# Side-chain changes in a nanobody against a MerR HTH family regulatory protein

This site on a MerR HTH family regulatory protein posed a mixed chemical problem. Its largely helical surface set arginines, lysines and a glutamate among aromatic and aliphatic side chains, so a binder had to cover nonpolar atoms without stranding the charges beside them. All structures and outcomes here were predicted by a model, not measured.

Target: MNEHANFGRGKLPPGGEFLWRIIHAEIGKMRTDVTRLLDAWGLQVKTPEPVLRDNNYVMGRIGVSDRTVRRFIQKGELKIHETINKMNYYLDEDVESLRRRYRGN

Starting nanobody: DVQLVESGGGLVQAGGSLGLSCAASGTIYSRNYMGWYRQAPGKQREMVATSSSTGSTYYADSAKGRFTISRDNAKNTVYLQMNSLKPEDTAVYYCNYDVIDSSGDLTDYWGQGTQVTVSS

Modelled complex:
Amino acid sequence: MNEHANFGRGKLPPGGEFLWRIIHAEIGKMRTDVTRLLDAWGLQVKTPEPVLRDNNYVMGRIGVSDRTVRRFIQKGELKIHETINKMNYYLDEDVESLRRRYRGN
Amino acid sequence: DVQLVESGGGLVQAGGSLGLSCAASGTIYSRNYMGWYRQAPGKQREMVATSSSTGSTYYADSAKGRFTISRDNAKNTVYLQMNSLKPEDTAVYYCNYDVIDSSGDLTDYWGQGTQVTVSS
């Protein structure tokens, strides 16, 4: 697994670039999984945590009753992402997709 | 009450095409949302495509570019043209008719479903 060592552009003494690369290779080894973070890839420095919304948010965001939120789940239009303490949570992106379908913005 | 009658399902080879139709009758609402949902054995029902009475359309990612929903408001009928069918499209397809009132309460109606089977 090759690490990308692209440090500094200044003038280095002879051998300085080699040593500098060794130092960065060692840093990379201390972070055992850093080598997958390149290119358009670097746009995801960390996996973003999903934004989660509860029932009350969905009701207010779309302008629907709690009964309607349950119907959306039953119809397969809204997927429960996670249930914590008997409360359902949904991905924000799914709530927004649902809002566009029913409210057209 | 709204009654929905689906037609057009059947057996087709992979890469083939099918057209579905669904006619709504009974108490028809001027603002409504009609659409197609599908359920494969052992899977959750999922939205395929929806069309509002005002002309807005939405597609699931799995349907984009292959399926086209259209509607005829004078006939209260929605159509789903399915092209480039794949075995994973095999499911029972259900027509749906939604109304959401001013209180945010949904009343939805469903057809009996029509089987679409895509052989490899």

Numbering runs sequentially along each chain, not by an antibody scheme. Each candidate was built on the current lead and compared with it, and only improvements were carried forward.

## T50L

The binder's Thr50, in CDR2, only grazed target Arg101. With T50L, predicted binding went down. The model could not place this candidate reliably. Leucine may have been too bulky, but so faint an original contact explained little.

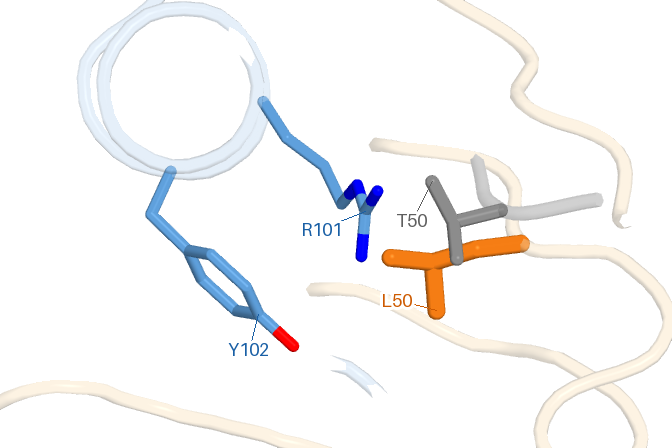
T50L, with the old side chain in gray, the new one in orange, and target Arg101 and Tyr102 in blue. Only one of the repeated predictions is pictured each time, with dashes for its possible hydrogen bonds; some don't hold up in repeat predictions, and the text doesn't count them.

## Y58G

Tyr58 in CDR2 lay against target Arg100 and Arg101 and hydrogen-bonded to the Arg100 backbone. The computed outcome of Y58G was essentially no change in engagement, and the tyrosine stayed. Glycine merely brushed Arg101, suggesting that the ring's contacts had brought little net benefit.

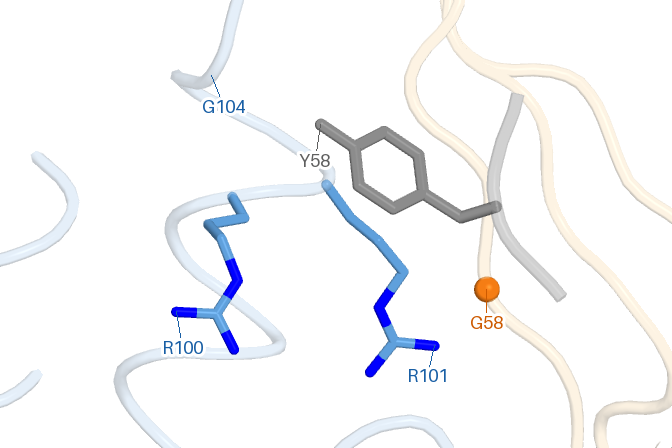
Y58G beside target Arg100, Arg101 and Gly104.

## Y33V and D105Y

Tyr33 in CDR1 rested on target Tyr102 and hydrogen-bonded to its backbone, while Asp105 in CDR3 hydrogen-bonded to target Ser65. For predicted binding, Y33V with D105Y was detrimental. No dependable complex emerged, and the loss could not be assigned to either change.

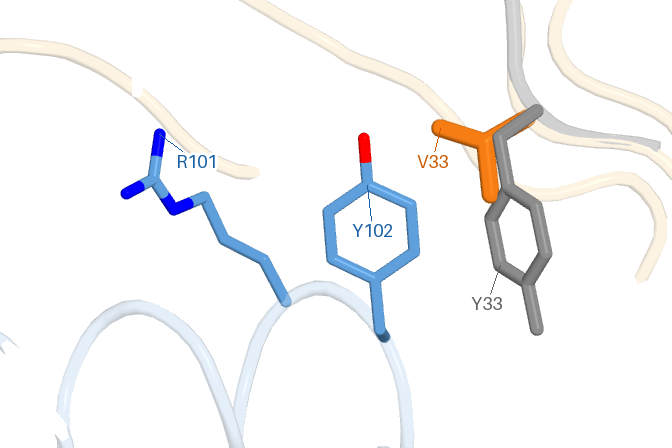
Y33V overlaid on the earlier design's pose, near target Arg101 and Tyr102.

## G104M

The backbone of Gly104 in CDR3 hydrogen-bonded to target Ser65 and Thr68, including a main-chain pairing with Ser65. With G104M, the modelled interaction suffered. The binding geometry became uncertain. Such a close approach probably relied on glycine's small size or conformational freedom.

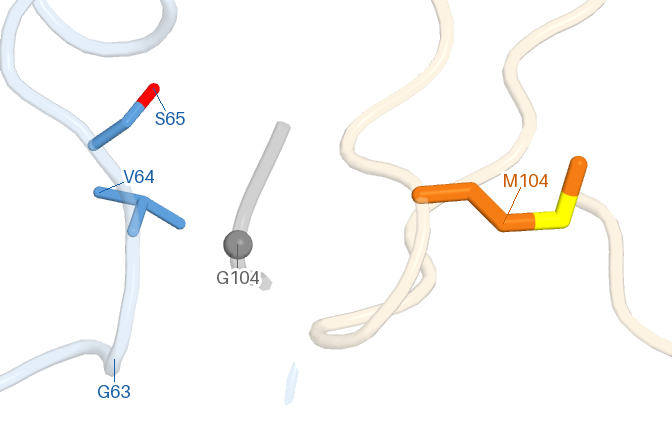
G104M overlaid on the earlier design's pose, near target Gly63, Val64 and Ser65.

## D105N and D108G

D105N and D108G removed two CDR3 carboxylates: Asp105 had hydrogen-bonded to target Ser65, and Asp108 had formed a salt bridge with target Arg71. The computed verdict was a severely impaired binder, with no settled orientation. Losing two negative charges opposite a basic surface was a plausible cause, although neither change was tested alone.

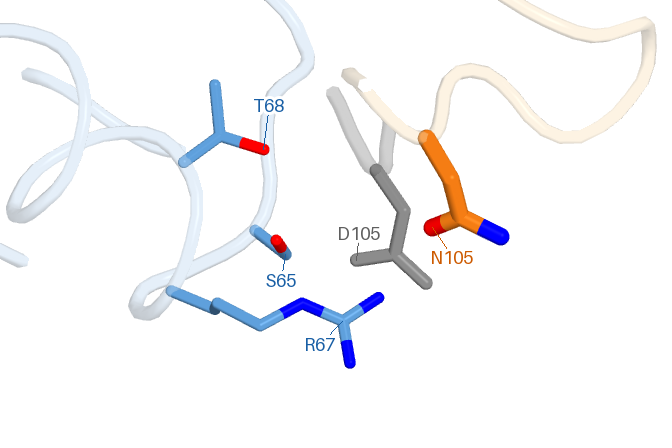
D105N overlaid on the earlier design's pose, near target Ser65, Arg67 and Thr68.

## I100V

Ile100 in CDR3 nestled against target Val64 and Tyr102. In the prediction, I100V underperformed the current lead and yielded no trustworthy complex. Valine is one carbon smaller and may have fallen short of this nonpolar patch.

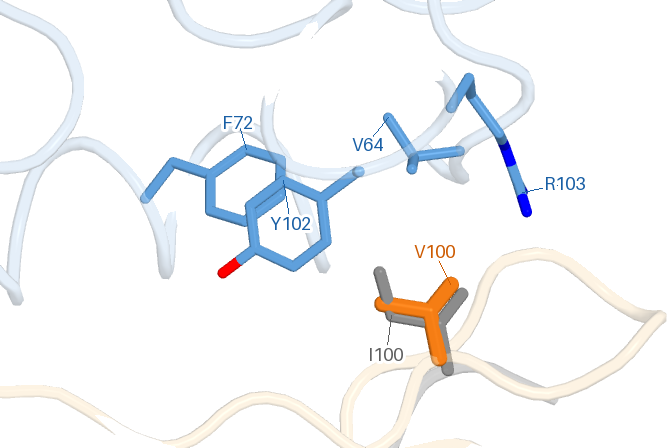
I100V among target Val64, Phe72, Tyr102 and Arg103.

## G104F and D108Q

In CDR3, Gly104 made backbone hydrogen bonds to target Ser65 and Thr68, and Asp108 paired with target Arg71. With G104F and D108Q, predicted binding fell sharply, and the model found no clear arrangement. Crowding by the ring and loss of the charge could both have contributed.

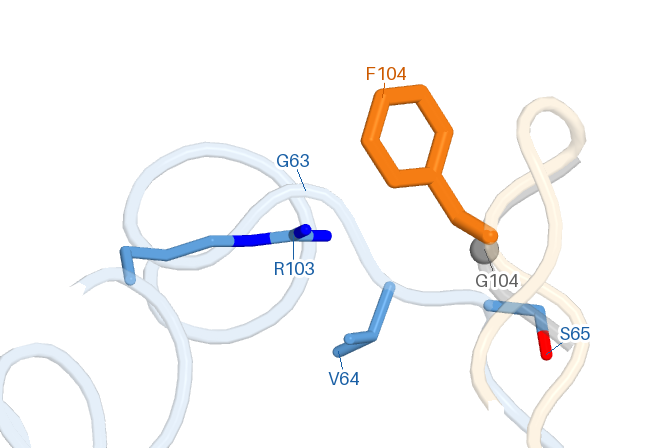
G104F overlaid on the earlier design's pose, near target Gly63, Val64, Ser65 and Arg103.

## I100L and S103Y

I100L reshaped the side chain touching target Val64 and Tyr102, while S103Y replaced a CDR3 serine that skimmed target Ser65. The predicted outcome for engagement was an improvement, and this candidate became the current lead.

Leu100 kept both partners and also reached target Arg103, whereas the binder's Tyr103 found no persistent contact. Leucine branches farther from the backbone than isoleucine and may have fitted the patch better, but the two changes were never separated.

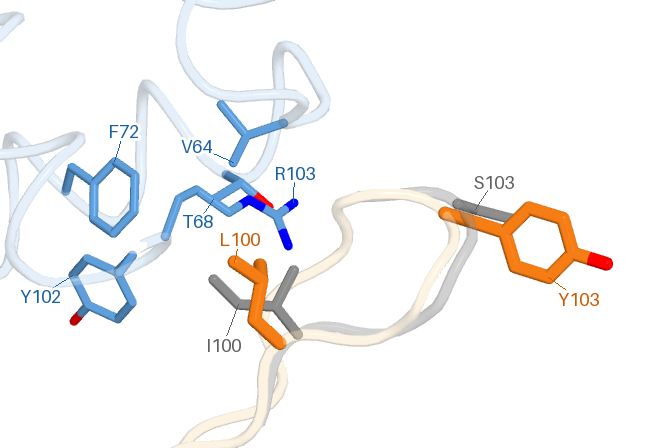
I100L and S103Y, with target Val64, Thr68, Phe72, Tyr102 and Arg103.

## L106N

Leu106 in CDR3 sat against target Thr68 and Phe72, with its backbone hydrogen-bonded to Thr68. For modelled binding, L106N was highly detrimental, leaving the complex poorly defined. Asparagine is not far from leucine in size, so its polar amide was probably a poor partner for the Phe72 ring.

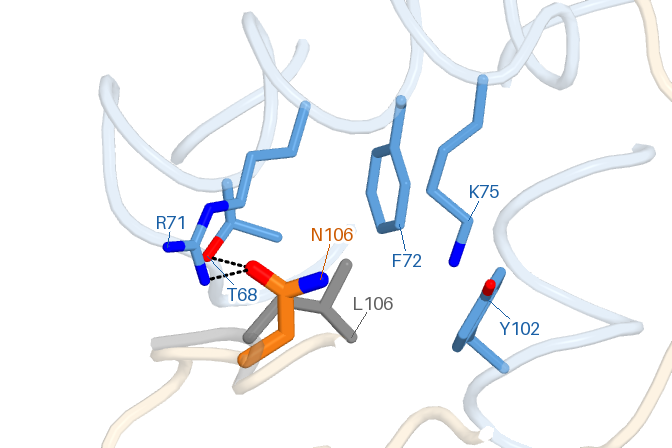
L106N among target Thr68, Arg71, Phe72, Lys75 and Tyr102.

## D98Y

Asp98 in CDR3 formed a salt bridge with target Lys75 and both touched and hydrogen-bonded to target Tyr102, while lying near the like charge of target Glu77. With D98Y, the computed interaction suffered badly, and no reliable contacts could be read. Any relief from Glu77 was apparently outweighed by the missing salt bridge or the added bulk.

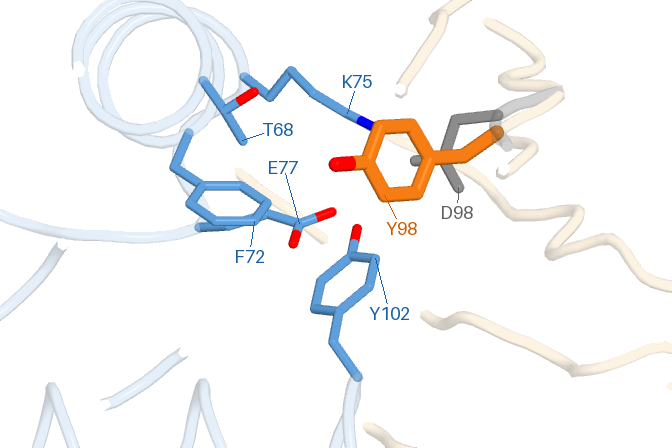
D98Y overlaid on the earlier design's pose, near target Thr68, Phe72, Lys75, Glu77 and Tyr102.

## L106W

L106W put an indole in place of the binder leucine that met target Thr68 and Phe72. The predicted verdict was a much poorer binder, without a convincing placement. Hydrophobicity alone seemed insufficient, perhaps because the rigid double ring could not fit against the helix.

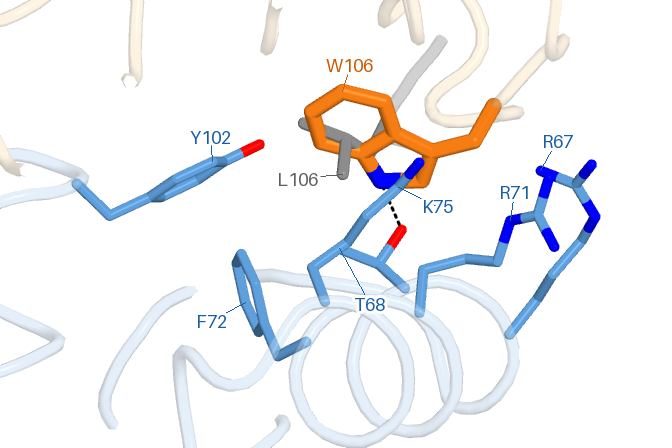
L106W among target Arg67, Thr68, Arg71, Phe72, Lys75 and Tyr102.

## L106Y

L106Y exchanged the same leucine, beside target Thr68 and Phe72, for a single ring bearing a hydroxyl. This candidate fell far below the current lead in computed binding, and its orientation was unresolved. Together, the three replacements suggested a need for moderate size and aliphatic character.

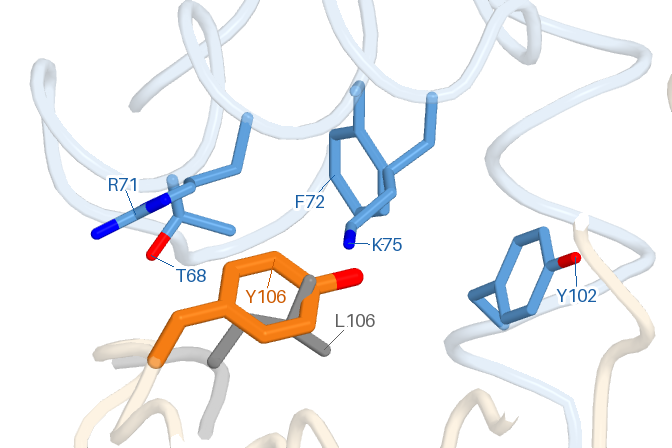
L106Y among target Thr68, Arg71, Phe72, Lys75 and Tyr102.

## D98G and G104F

The binder's Asp98 engaged target Lys75 and Tyr102, and its Gly104 backbone bonded to target Ser65 and Thr68. With D98G and G104F, expected binding dropped steeply. No credible complex remained. A lost salt bridge and a crowded loop were both plausible causes, but their shares could not be told apart.

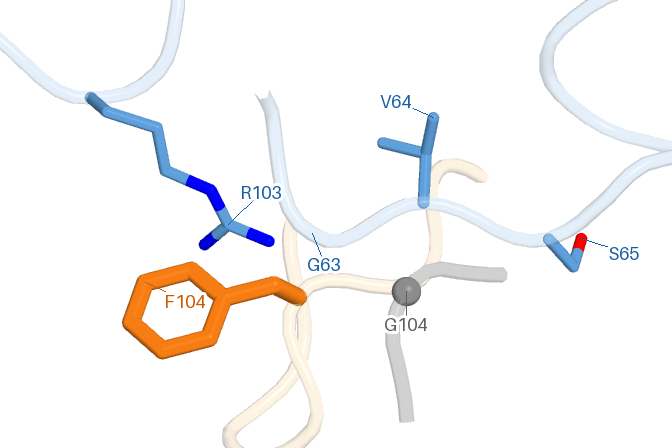
G104F overlaid on the earlier design's pose, near target Gly63, Val64, Ser65 and Arg103.

## D105E

In the current lead, Asp105 hydrogen-bonded to target Ser65 and also formed a salt bridge with target Arg67. The modelled outcome of D105E was better engagement, and the change was carried forward.

Glu105 preserved both interactions, while the neighbouring binder Gly104 gave up one hydrogen bond to Ser65. The extra methylene may have let the carboxylate meet Arg67 with less strain, but the contacts alone did not explain the gain.

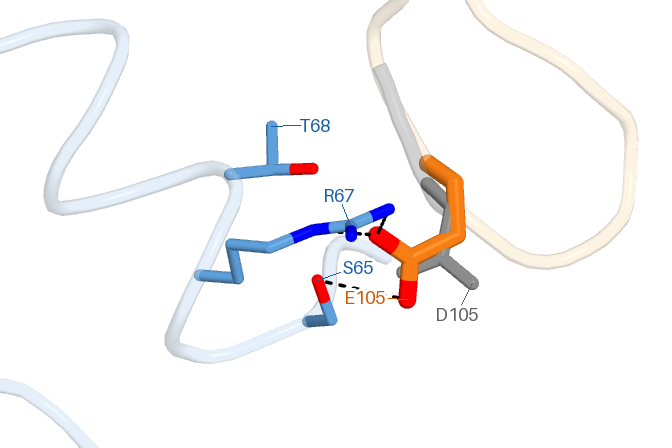
D105E beside target Ser65, Arg67 and Thr68.

## Y33V

Y33V, now on its own, replaced the CDR1 tyrosine that leaned on target Tyr102 and hydrogen-bonded to its backbone. For predicted binding it was beneficial, and this candidate became the current lead.

Val33 still touched Tyr102, without the hydrogen bond. Elsewhere, binder Arg31 gained a hydrogen bond to the target Arg103 backbone, and binder Met47 and Ser52 met target Gly76 and Arg101, respectively. Binder Tyr37 stopped pressing on target Glu77, and binder Leu106 lost its contacts with target Thr68. The smaller side chain probably let the interface resettle. The earlier loss with Y33V and D105Y may therefore have reflected D105Y or the different background.

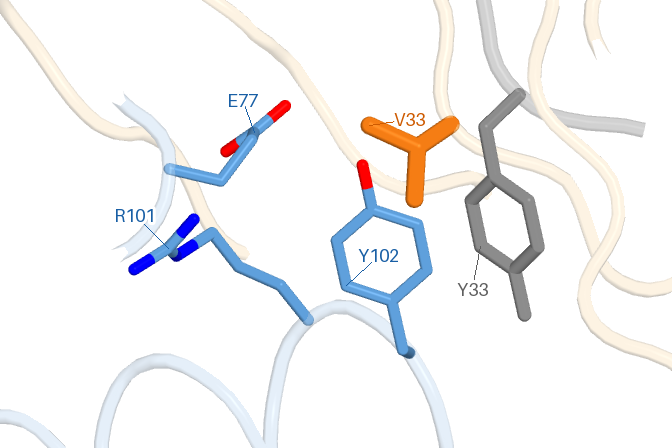
Y33V beside target Glu77, Arg101 and Tyr102.

## D98M

D98M substituted a flexible, neutral side chain for the binder aspartate that held target Lys75 and Tyr102 near target Glu77. The predicted interaction suffered heavily, and the model could not settle on a complex. Tyrosine, glycine and methionine differ widely in size, so the missing carboxylate was the likeliest common cause, although glycine came with a second change.

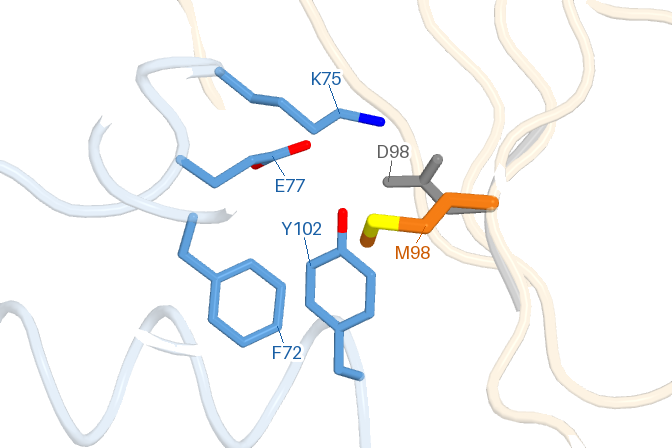
D98M overlaid on the earlier design's pose, near target Phe72, Lys75, Glu77 and Tyr102.

## The design with Y33V, I100L, S103Y and D105E

The best design carried these four changes. It was predicted to bind far better than the starting nanobody, and the model was confident of its interface.

Final nanobody: DVQLVESGGGLVQAGGSLGLSCAASGTIYSRNVMGWYRQAPGKQREMVATSSSTGSTYYADSAKGRFTISRDNAKNTVYLQMNSLKPEDTAVYYCNYDVLDSYGELTDYWGQGTQVTVSS

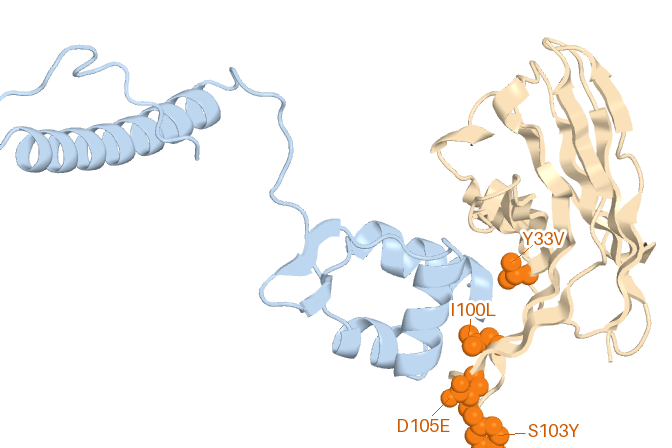
The final complex, with the target in pale blue, the binder in pale orange and the changed side chains as orange spheres.

## What this target wants from a binder

The predictions favored a CDR3 that combined aliphatic side chains with well-placed acids. In the final model, binder Leu100 covered target Val64, Tyr102 and Arg103, and binder Leu106 lay against target Arg71, Phe72 and Tyr102. Around them, the binder's Asp98 paired with target Lys75, its Glu105 with target Arg67, and its Asp108 with target Arg71 and Lys75. Glycine at binder position 104 brought the backbone up to target Ser65 and Thr68. Outside CDR3, valine was preferred to tyrosine at binder position 33, at least in the later background, while the ring at 58 seemed dispensable in the starting one.

The predictions disfavored candidates that removed the CDR3 acids, put bulk at binder position 104, shortened 100 to valine, enlarged 50 to leucine, or placed an amide or aromatic side chain at 106.